# Lab notebook: a nanobody against a Lin1244/Lin1753 domain-containing protein

## The target surface and the starting binder

The target is a Lin1244/Lin1753 domain-containing protein from Atopobiaceae. The surface that the binder covers is mostly helical. Helices supply Ala62, Trp65, Glu66, Gly77, Glu78, Ser81, Glu82, Val84, Ala85 and Cys88, strands supply Asp94, Val95 and Leu96, and loops supply Ala59, Leu60, Thr61, Asp97 and Gly98. It is a largely nonpolar surface with acidic residues scattered through it.

Target sequence: MGDVEELARGPLMWFPHDADAASDPKCRRLIRSMGAAGYGRFWLLCEALASEVGHALPALTANDWENLAVTLDMEDGEEASEFVAELCAIGLVDVLDGAISSARMNGNAVRVGRKRAAGRKGGKAKADNASSTAKALP

The binder is a nanobody, a single antibody domain that reaches its target mainly through three loops, CDR1, CDR2 and CDR3. Residues are numbered sequentially along each chain as shown.

Starting binder sequence: EVQLVESGGGLVQAGGSLGLSCSASGLVIGFFPIGWYRQAPGKQREFVARISFRGSTDYADTVKGRFTISRDNAKNTVYLQMNSLKPEDTAVYYCSSDFGNKPDYWGQGTLVTVSS

Predicted starting complex, target first:
């Protein structure tokens, strides 16, 4: 596993939410289909994906779906699986090998992994030259 | 381990009927859309039919009105009833788990041959 790839697996402390996300055609389809509540649950799912190591959630067993229902504030696992199937049909998430993932979230994770790798290299280079910057710091 | 096992394939004359079954284990069909796909020799695999959790069905235009997909959650089994069969329906038929037209788990397939 490469350095960027390894660092990309770690939890994301934040991810971008475009100011015009609700105008995106996929998000408009979601809002039309499931209202503001469905849109809110999509962002709850994104938060869960972002915070999960590997950025994928299990979606195979009845327990997997019931746990997801709790995360999404839904009544039961059957409701959660129907919701995820709609997100898949819209193209907002994927279910593969019994796991939910998001291409956009995985892209965010790789970008953050690159920053973490570059920050580690930049931090080393900055520490090597820290005398000029350190005069402003303790 | 997830397994999908198709059965019911065979040789049938044009105009005849045949029923296929897809038995699932390691996966509960009530939580997955289940689809049927088929592949004729030398052709790409193509969508045939899908049934959702709520029983909503979707069919390829080439089979509408002739094929019916159904399920029995108690038996963890999905069925494909094929009527008015044509030689063009000759193919290996596969069932799959299917989220948003992205099949994931596949059966080994069952051969259907429709003779003129």
């Amino acid at each position: 596993m490469g350095d960027v790839e390894e660092l990309a697996r770690g939890p994301l402390m934040w991810f971008p939410h475009d100011a015009d996300a609700a105008s995106d055609p996929k998000c408009r389809r979601l809002i039309r289909s499931m209202g503001a509540a469905g849109y809110g649950r999509f962002w709850l799912l994104c938060e869960a994906l972002a915070s999960e190591v590997g950025h994928a959630l299990p979606a195979l067993t009845a327990n997997d779906w019931e746990n997801l229902a709790v995360t999404l504030d839904m009544e039961d696992g059957e409701e959660a699986s129907e919701f995820v199937a709609e997100l898949c049909a819209i193209g907002l998430v994927d279910v593969l090998d019994g796991a939910i993932s998001s291409a956009r979230m995985n892209g965010n994770a790789v970008r953050v992994g690159r920053k973490r790798a570059a920050g580690r290299k930049g931090g080393k280079a900055k520490a090597d030259n820290a005398s000029s910057t350190a005069k402003a710091l303790p | 381990e997830v397994q999908l096992v198709e059965s019911g394939g065979g040789l049938v004359q044009a105009g005849g009927s045949l029923g296929l079954s897809c038995s699932a284990s390691g996966l509960v069909i009530g939580f997955f859309p289940i689809g049927w796909y088929r592949q004729a020799p030398g052709k790409q695999r193509e969508f045939v039919a899908r049934i959702s959790f709520r029983g909503s069905t979707d069919y390829a235009d080439t089979v509408k009105g002739r094929f019916t997909i159904s399920r029995d959650n108690a038996k963890n089994t999905v069925y494909l009833q094929m009527n008015s069969l044509k030689p063009e329906d000759t193919a290996v038929y596969y069932c799959s788990s299917d989220f948003g037209n992205k099949p994931d788990y596949w059966g080994q397939g069952t051969l259907v041959t429709v003779s003129s």

The starting design has no confidently predicted placement on the target, so its contacts cannot be read. Every structure and outcome here is a model's prediction, and none has been tested at the bench. Each trial edits the running best, the most favorably predicted design up to that point.

## Trial 1: p.Gly30Arg

As for p.Gly30Arg, in CDR1, the binder ends up with better predicted binding than the start. The edit is kept.

Glycine has no side chain to offer, and with no trusted placement its earlier surroundings are unknown. In the new model, Arg30 lies against the target's Glu78 and forms a salt bridge with it. The likely reason for the gain is charge: a positive side chain now meets a negative one.

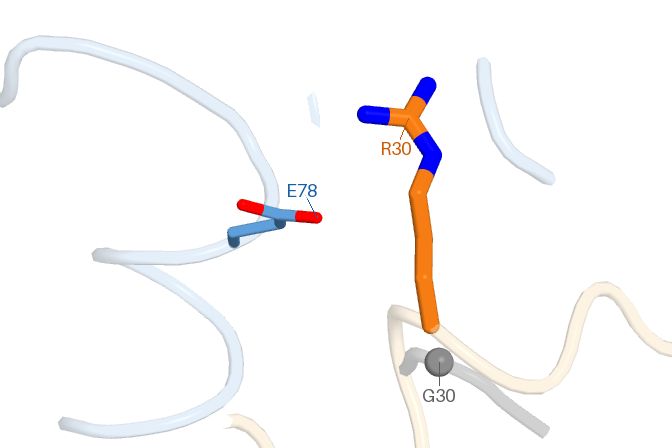
Close-up of p.Gly30Arg with the target's Glu78, the old side chain in gray, the new one in orange and the target residue in blue. Throughout, dashed lines are the polar contacts of just the one model drawn; only those that persist from model to model count as bonds in the text.

## Trial 2: p.Val28Thr, p.Pro33Gly and p.Gly100Ala

The predicted binding outcome for p.Val28Thr and p.Pro33Gly in CDR1 with p.Gly100Ala in CDR3, against the running best, is a gain. All three edits are carried forward.

Val28 has no steady contact with the target. Thr28 rests against Thr61 and Ala62, its side chain hydrogen-bonds to the backbone of Ala62, and its own backbone hydrogen-bonds to that of Leu60. Residue 33 has no steady contact before or after. Gly100 only grazes Ala85, Cys88 and Ala89, while Ala100 sits firmly against Cys88. Elsewhere, binder Asp104 gains a hydrogen bond to the backbone of Gly98, and binder Phe53 loses its contact with Ser81. Threonine's hydroxyl, which valine lacks, plausibly helps, but the three edits are not separated here.

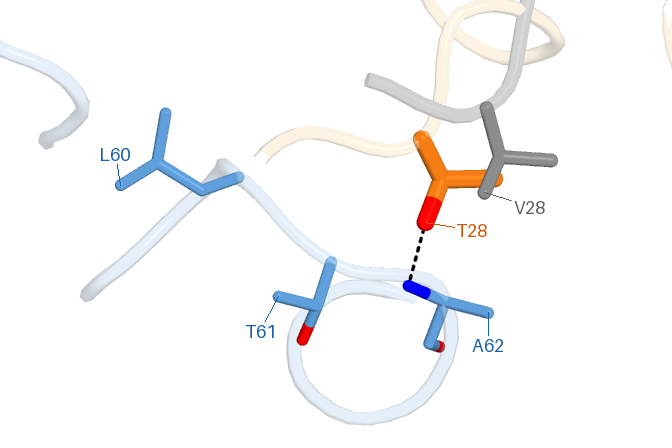
Close-up of p.Val28Thr with the target's Leu60, Thr61 and Ala62.

## Trial 3: p.Lys102Arg and p.Asp104Leu

annotation // p.Lys102Arg, p.Asp104Leu // probably a better binder than the running best, by prediction. Both CDR3 edits are kept.

Residue 102 holds a salt bridge with the target's Asp94 as lysine and still holds it as arginine. Asp104 touches Leu96 and hydrogen-bonds to the backbone of Asp97 and Gly98, but its negative charge also lies close to that of Asp97. Leu104 gives up those hydrogen bonds and makes only light contact with Val95 and Asp97. Ala100 also loses Cys88, and Tyr105 loses its contact and hydrogen bond with Asp97. The gain therefore comes despite fewer contacts; relief of the repulsion between two acids is a possible reason.

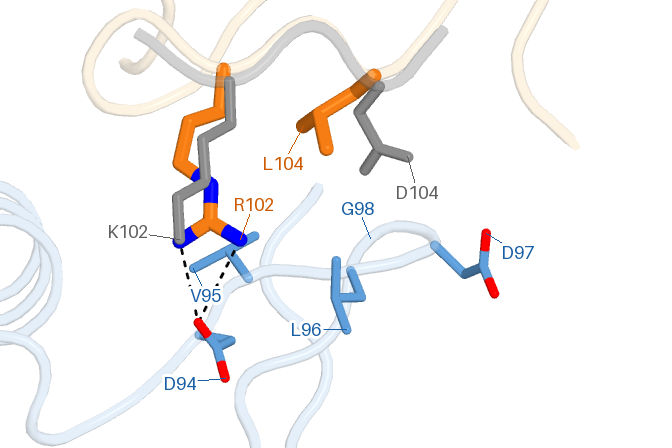
Close-up of p.Asp104Leu and p.Lys102Arg with the target's Asp94, Val95, Leu96, Asp97 and Gly98.

## Trial 4: p.Leu27Glu, p.Phe31Leu and p.Phe53Leu

As for p.Leu27Glu and p.Phe31Leu in CDR1 with p.Phe53Leu in CDR2, the binder ends up with far worse predicted binding than the running best. None of the edits is kept.

In the running best, Leu27 rests on the target's Leu60, Phe31 touches Ala62, Trp65, Gly77 and Glu78, and Phe53 lies against Glu82. The edited binder has no trusted placement, so its new contacts cannot be read. A charged glutamate is a poor substitute for leucine beside Leu60, which may contribute, but the trial cannot divide the loss among the three positions.

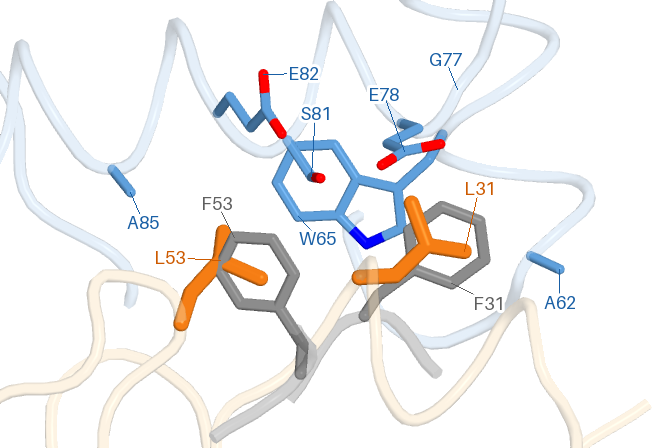
Close-up of p.Phe31Leu and p.Phe53Leu with target residues including Ala62, Trp65, Gly77, Glu78 and Glu82.

## Trial 5: p.Arg54Gly

The predicted binding outcome for p.Arg54Gly, in CDR2, with the running best as the point of comparison, is a large loss. Arg54 stays.

Arg54 forms a salt bridge with the target's Glu82. Gly54 has no steady contact with the target at all. This edit stands alone, so the loss can be assigned to it, and the missing positive charge opposite Glu82 is the likely reason.

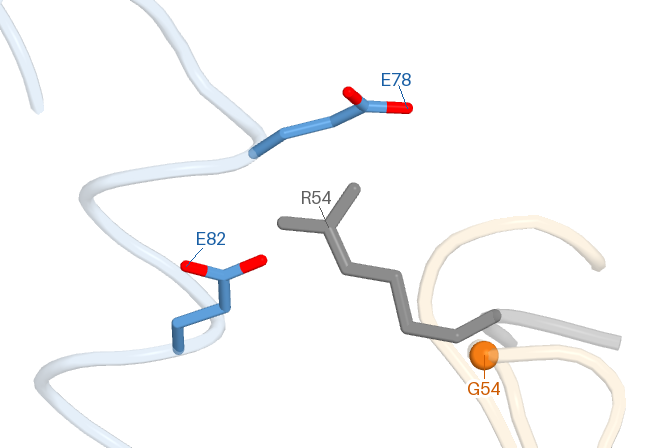
Close-up of p.Arg54Gly with the target's Glu78 and Glu82.

## Trial 6: p.Arg54Tyr and p.Ala100Ile

annotation // p.Arg54Tyr, p.Ala100Ile // probably a much worse binder than the running best, by prediction. Neither the CDR2 edit nor the CDR3 edit is kept.

Before the edits, Arg54 pairs with the target's Glu82 and Ala100 lies against Ala85. Afterward there is no dependable placement to inspect. Tyrosine is large but carries no positive charge, so it cannot replace the salt bridge; that fits the loss seen with glycine at the same position. Whether the bulkier isoleucine at 100 adds to the damage remains open.

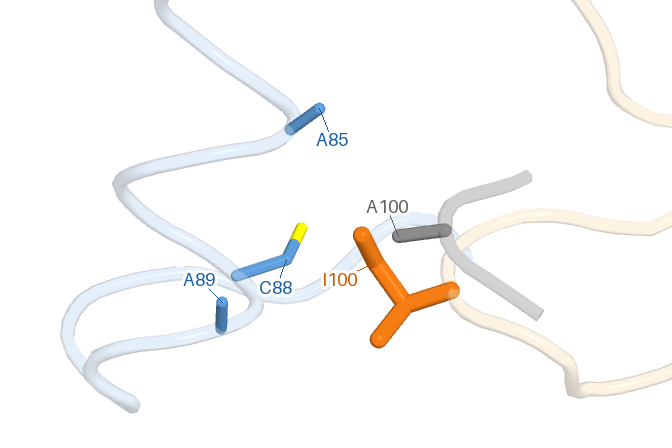
Close-up of p.Ala100Ile with the target's Ala85, Cys88 and Ala89.

## Trial 7: p.Gly26Phe, p.Phe31Ile and p.Phe53Trp

As for p.Gly26Phe and p.Phe31Ile in CDR1 with p.Phe53Trp in CDR2, the binder ends up with far worse predicted binding than the running best. The running best is unchanged.

Gly26 makes only light contact with the target's Leu60 and Thr61. Phe31 reaches Ala62, Trp65, Gly77 and Glu78, and Phe53 touches Glu82. The model gives the edited binder no reliable placement. Isoleucine keeps position 31 nonpolar but removes its aromatic ring, a plausible cost beside Trp65, though the other two edits could also be responsible.

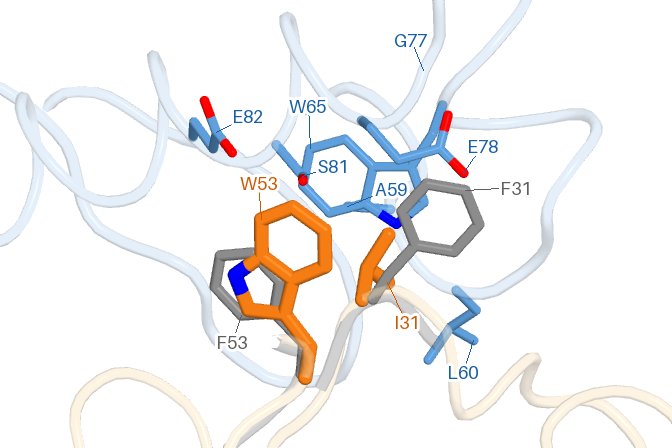
Close-up of p.Phe31Ile and p.Phe53Trp, with the variant laid onto the earlier design's pose, near target residues including Leu60, Trp65, Glu78 and Glu82.

## Trial 8: p.Gly26Ser and p.Phe31Asn

The predicted binding outcome for p.Gly26Ser and p.Phe31Asn, both in CDR1, against the running best, is a large loss. Both edits are dropped.

The starting contacts are those of the previous trial: Gly26 skims Leu60 and Thr61, while Phe31 covers Ala62, Trp65, Gly77 and Glu78. Once more, the edited design lacks a placement worth reading. Asparagine is smaller and polar, so it likely suits the nonpolar part of this patch less well than phenylalanine. The serine edit is not tested separately.

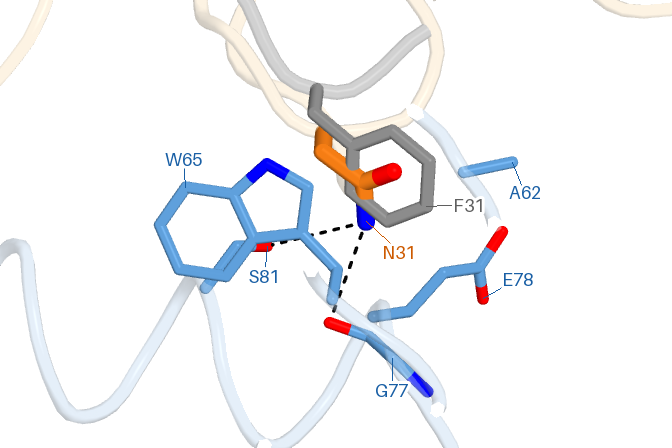
Close-up of p.Phe31Asn with the target's Ala62, Trp65, Gly77, Glu78 and Ser81.

## Trial 9: p.Ala100Phe and p.Leu104Val

annotation // p.Ala100Phe, p.Leu104Val // probably a worse binder than the running best, by prediction. Neither CDR3 edit is kept.

Residue 100 lies against the target's Ala85 both as alanine and as phenylalanine. Leu104 lightly touches Val95 and Asp97; Val104 lightly touches Leu60 and Gly98 instead. Nearby, binder Phe99 loses its contact with Cys88. The much larger side chain at 100 may disturb its neighbor, but the pair of edits leaves the cause unsettled.

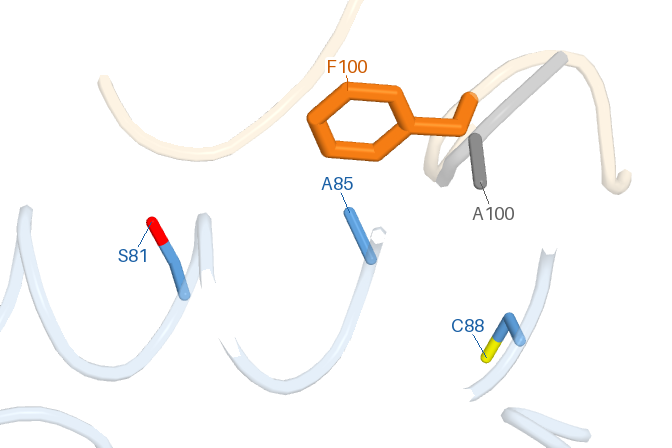
Close-up of p.Ala100Phe with the target's Ser81, Ala85 and Cys88.

## Trial 10: p.Phe32Ile and p.Tyr105Arg

As for p.Phe32Ile in CDR1 and p.Tyr105Arg in CDR3, the binder ends up with far worse predicted binding than the running best. Phe32 and Tyr105 both remain.

These two aromatic residues lie against the target's Leu60, and Tyr105 also hydrogen-bonds to the backbone of Gly98. The edited binder has no confidently modelled placement. Arginine puts a charge where tyrosine met a nonpolar leucine, which may be unfavorable, but the loss cannot be pinned on either edit.

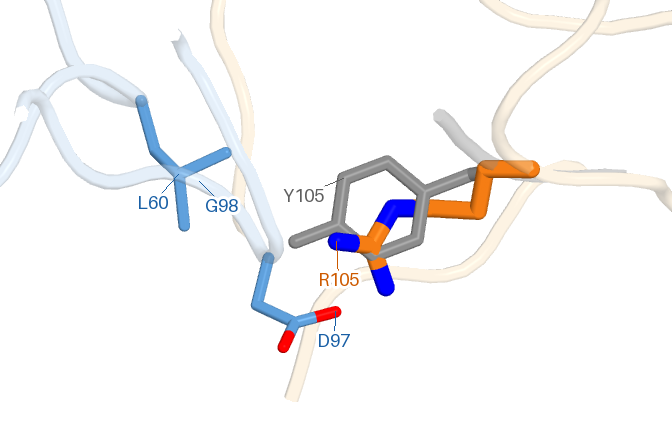
Close-up of p.Tyr105Arg, with the variant laid onto the earlier design's pose, near the target's Leu60, Asp97 and Gly98.

## Trial 11: p.Thr28Val

The predicted binding outcome for p.Thr28Val, in CDR1, compared with the running best, is a large loss. Thr28 stays.

Thr28 touches the target's Thr61 and Ala62, its side chain hydrogen-bonds to the backbone of Ala62, and its backbone hydrogen-bonds to that of Leu60. With Val28 the model no longer settles on a placement. Valine is close to threonine in size but has no hydroxyl, so the lost side-chain hydrogen bond is a likely reason. Here the edit is tested alone.

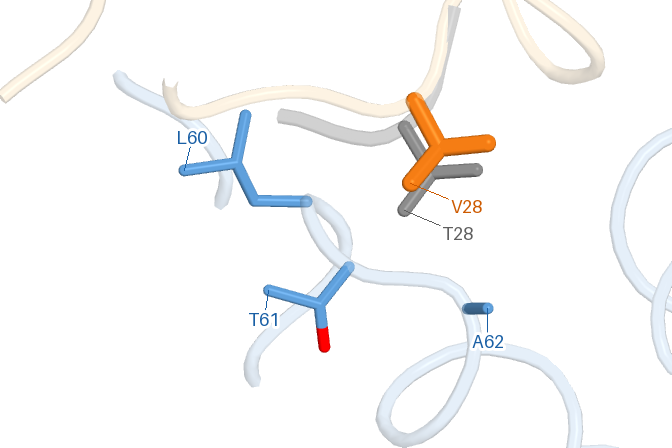
Close-up of p.Thr28Val with the target's Leu60, Thr61 and Ala62.

## Trial 12: p.Phe31Leu and p.Phe32Val

annotation // p.Phe31Leu, p.Phe32Val // probably a much worse binder than the running best, by prediction. Both CDR1 edits are set aside.

Phe31 touches the target's Ala62, Trp65, Gly77 and Glu78, and Phe32 rests on Leu60. No trustworthy placement survives the edits. Both replacements are nonpolar, so greasiness alone does not seem to be enough; the smaller, non-aromatic side chains may fill the space less well. The two positions are not separated.

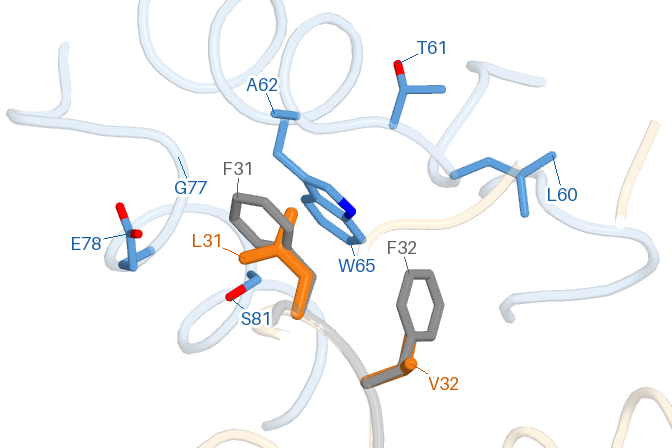
Close-up of p.Phe31Leu and p.Phe32Val, with the variant laid onto the earlier design's pose, near target residues including Leu60, Ala62, Trp65 and Glu78.

## Trial 13: p.Phe53Ser and p.Pro103Ile

As for p.Phe53Ser in CDR2 and p.Pro103Ile in CDR3, the binder ends up with better predicted binding than the running best. Both edits are carried forward.

Phe53 lies against the target's Glu82, and Ser53 has no steady contact. Residue 103 has none either as proline or as isoleucine. The contacts therefore do not explain the gain, and nothing shows which edit matters more.

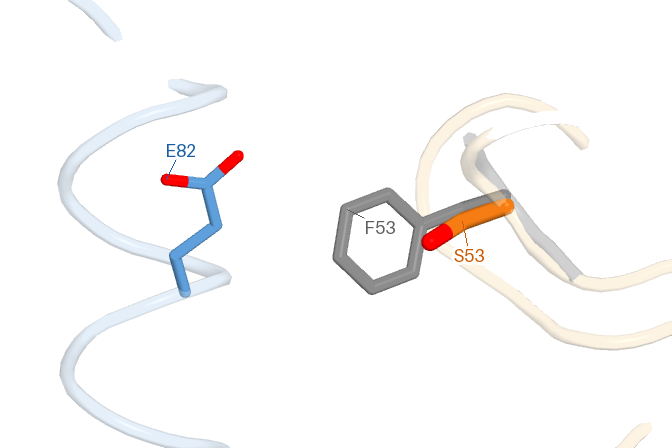
Close-up of p.Phe53Ser with the target's Glu82.

## Trial 14: p.Leu27Tyr, p.Thr28Gly and p.Phe99Arg

The predicted binding outcome for p.Leu27Tyr and p.Thr28Gly in CDR1 with p.Phe99Arg in CDR3, against the running best, is a large loss. None of the three is kept.

Leu27 rests on the target's Leu60, and Thr28 holds its hydrogen bonds to Leu60 and Ala62. Phe99 touches Trp65, Ser81, Val84, Ala85, Cys88 and Val95. The edited model offers no placement to trust. A charged arginine is probably ill suited to the mostly nonpolar surroundings of Phe99, and glycine lacks threonine's hydroxyl, but the shares of the loss are unknown.

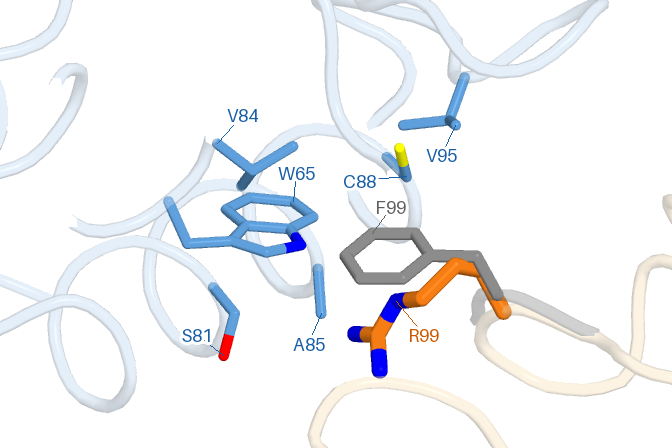
Close-up of p.Phe99Arg, with the variant laid onto the earlier design's pose, near the target's Trp65, Ser81, Val84, Ala85, Cys88 and Val95.

## Trial 15: p.Phe32Thr and p.Arg54Gly

annotation // p.Phe32Thr, p.Arg54Gly // probably a much worse binder than the running best, by prediction. Phe32 in CDR1 and Arg54 in CDR2 both stay.

Phe32 lies against the target's Leu60, and Arg54 pairs with Glu82. Neither Thr32 nor Gly54 makes steady contact. Loss of the salt bridge probably matters, since p.Arg54Gly alone also gave a large predicted loss. The separate effect of p.Phe32Thr is not shown.

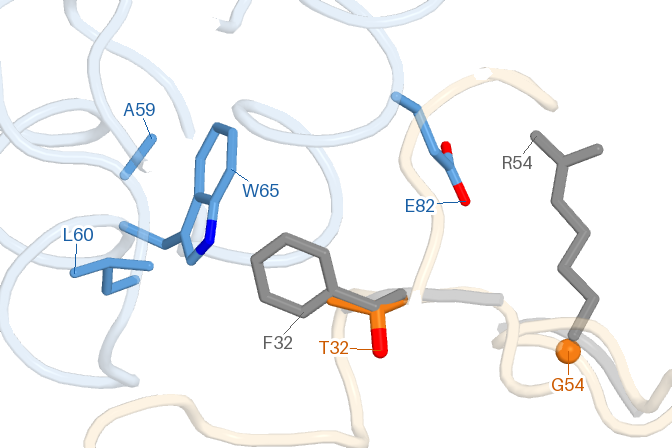
Close-up of p.Phe32Thr and p.Arg54Gly with the target's Ala59, Leu60, Trp65 and Glu82.

## Trial 16: p.Thr28Pro and p.Tyr105Phe

As for p.Thr28Pro in CDR1 and p.Tyr105Phe in CDR3, the binder ends up with worse predicted binding than the running best. Neither edit is kept.

Pro28 still touches the target's Thr61 and Ala62, but both hydrogen bonds made by Thr28 are gone. Residue 105 keeps its contact with Leu60 as phenylalanine, while binder Leu104 loses Val95. The missing hydrogen bonds are a reasonable explanation, though the paired edit at 105 leaves some doubt.

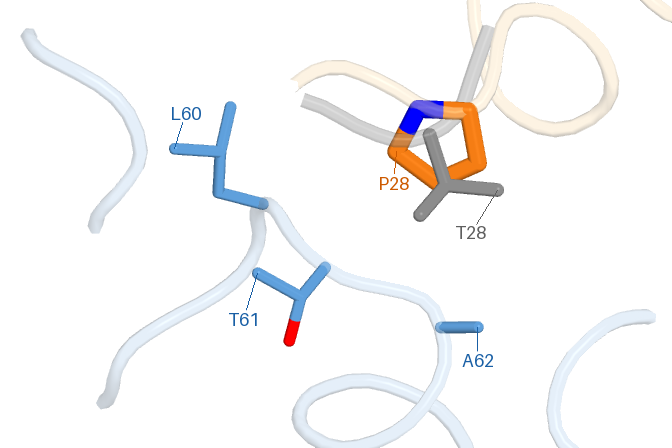
Close-up of p.Thr28Pro with the target's Leu60, Thr61 and Ala62.

## The overall best

The overall best is the design from Trial 13. It carries Thr28, Arg30, Gly33, Ser53, Ala100, Arg102, Ile103 and Leu104, and its predicted binding is far better than that of the start, now with a confident placement.

Final binder sequence: EVQLVESGGGLVQAGGSLGLSCSASGLTIRFFGIGWYRQAPGKQREFVARISSRGSTDYADTVKGRFTISRDNAKNTVYLQMNSLKPEDTAVYYCSSDFANRILYWGQGTLVTVSS

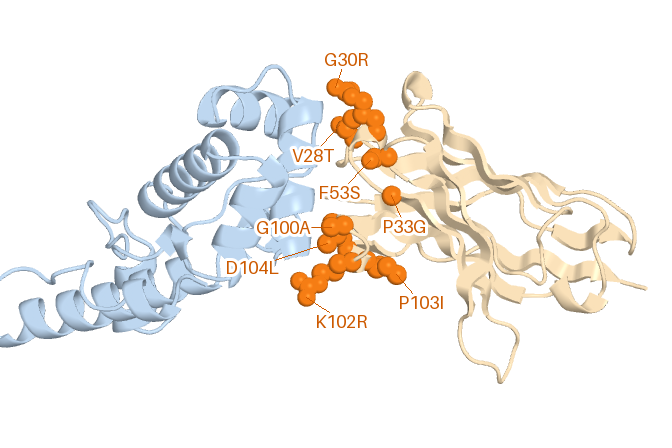
The whole final complex, with the target in pale blue, the binder in pale orange and the side chains that differ from the start as orange spheres.

## What this target wants from a binder

The predictions favor positive charge opposite the target's acids. Arg30 faces Glu78, Arg54 faces Glu82 and Arg102 faces Asp94. The first two have the clearest support, since gaining Arg30 alone helps and losing Arg54 alone hurts badly. At 102, lysine makes the same salt bridge, so a preference for arginine is unproven.

Position 28 favors threonine, which combines contact with Thr61 and Ala62 with hydrogen bonds to the target's backbone. Valine alone is predicted to be much worse, while glycine and proline also fail, though in company with other edits.

The nonpolar part of the surface favors large aromatic side chains. Phe31 spans Ala62 to Ser81, Phe99 reaches from Trp65 to Val95, and Phe32 and Tyr105 rest on Leu60 with help from Leu27. Every replacement tried at these positions accompanies a predicted loss, but always alongside other edits, so the importance of each residue is likely rather than shown. Phenylalanine at 105 keeps the contact with Leu60, so the need for tyrosine's hydroxyl is unsettled.

Small Ala100 fits beside Ala85, and the larger side chains tried there come with losses, again in combinations. Leu104 meets Val95 without bringing a negative charge near Asp97. Ser53 and Ile103 belong to the best design, yet their contacts do not say why.

The predictions advise against removing Arg54 or the hydroxyl at 28. With less certainty, they also caution against putting charge at 27, 99 or 105, shrinking Phe31 or Phe32, and adding bulk at 100.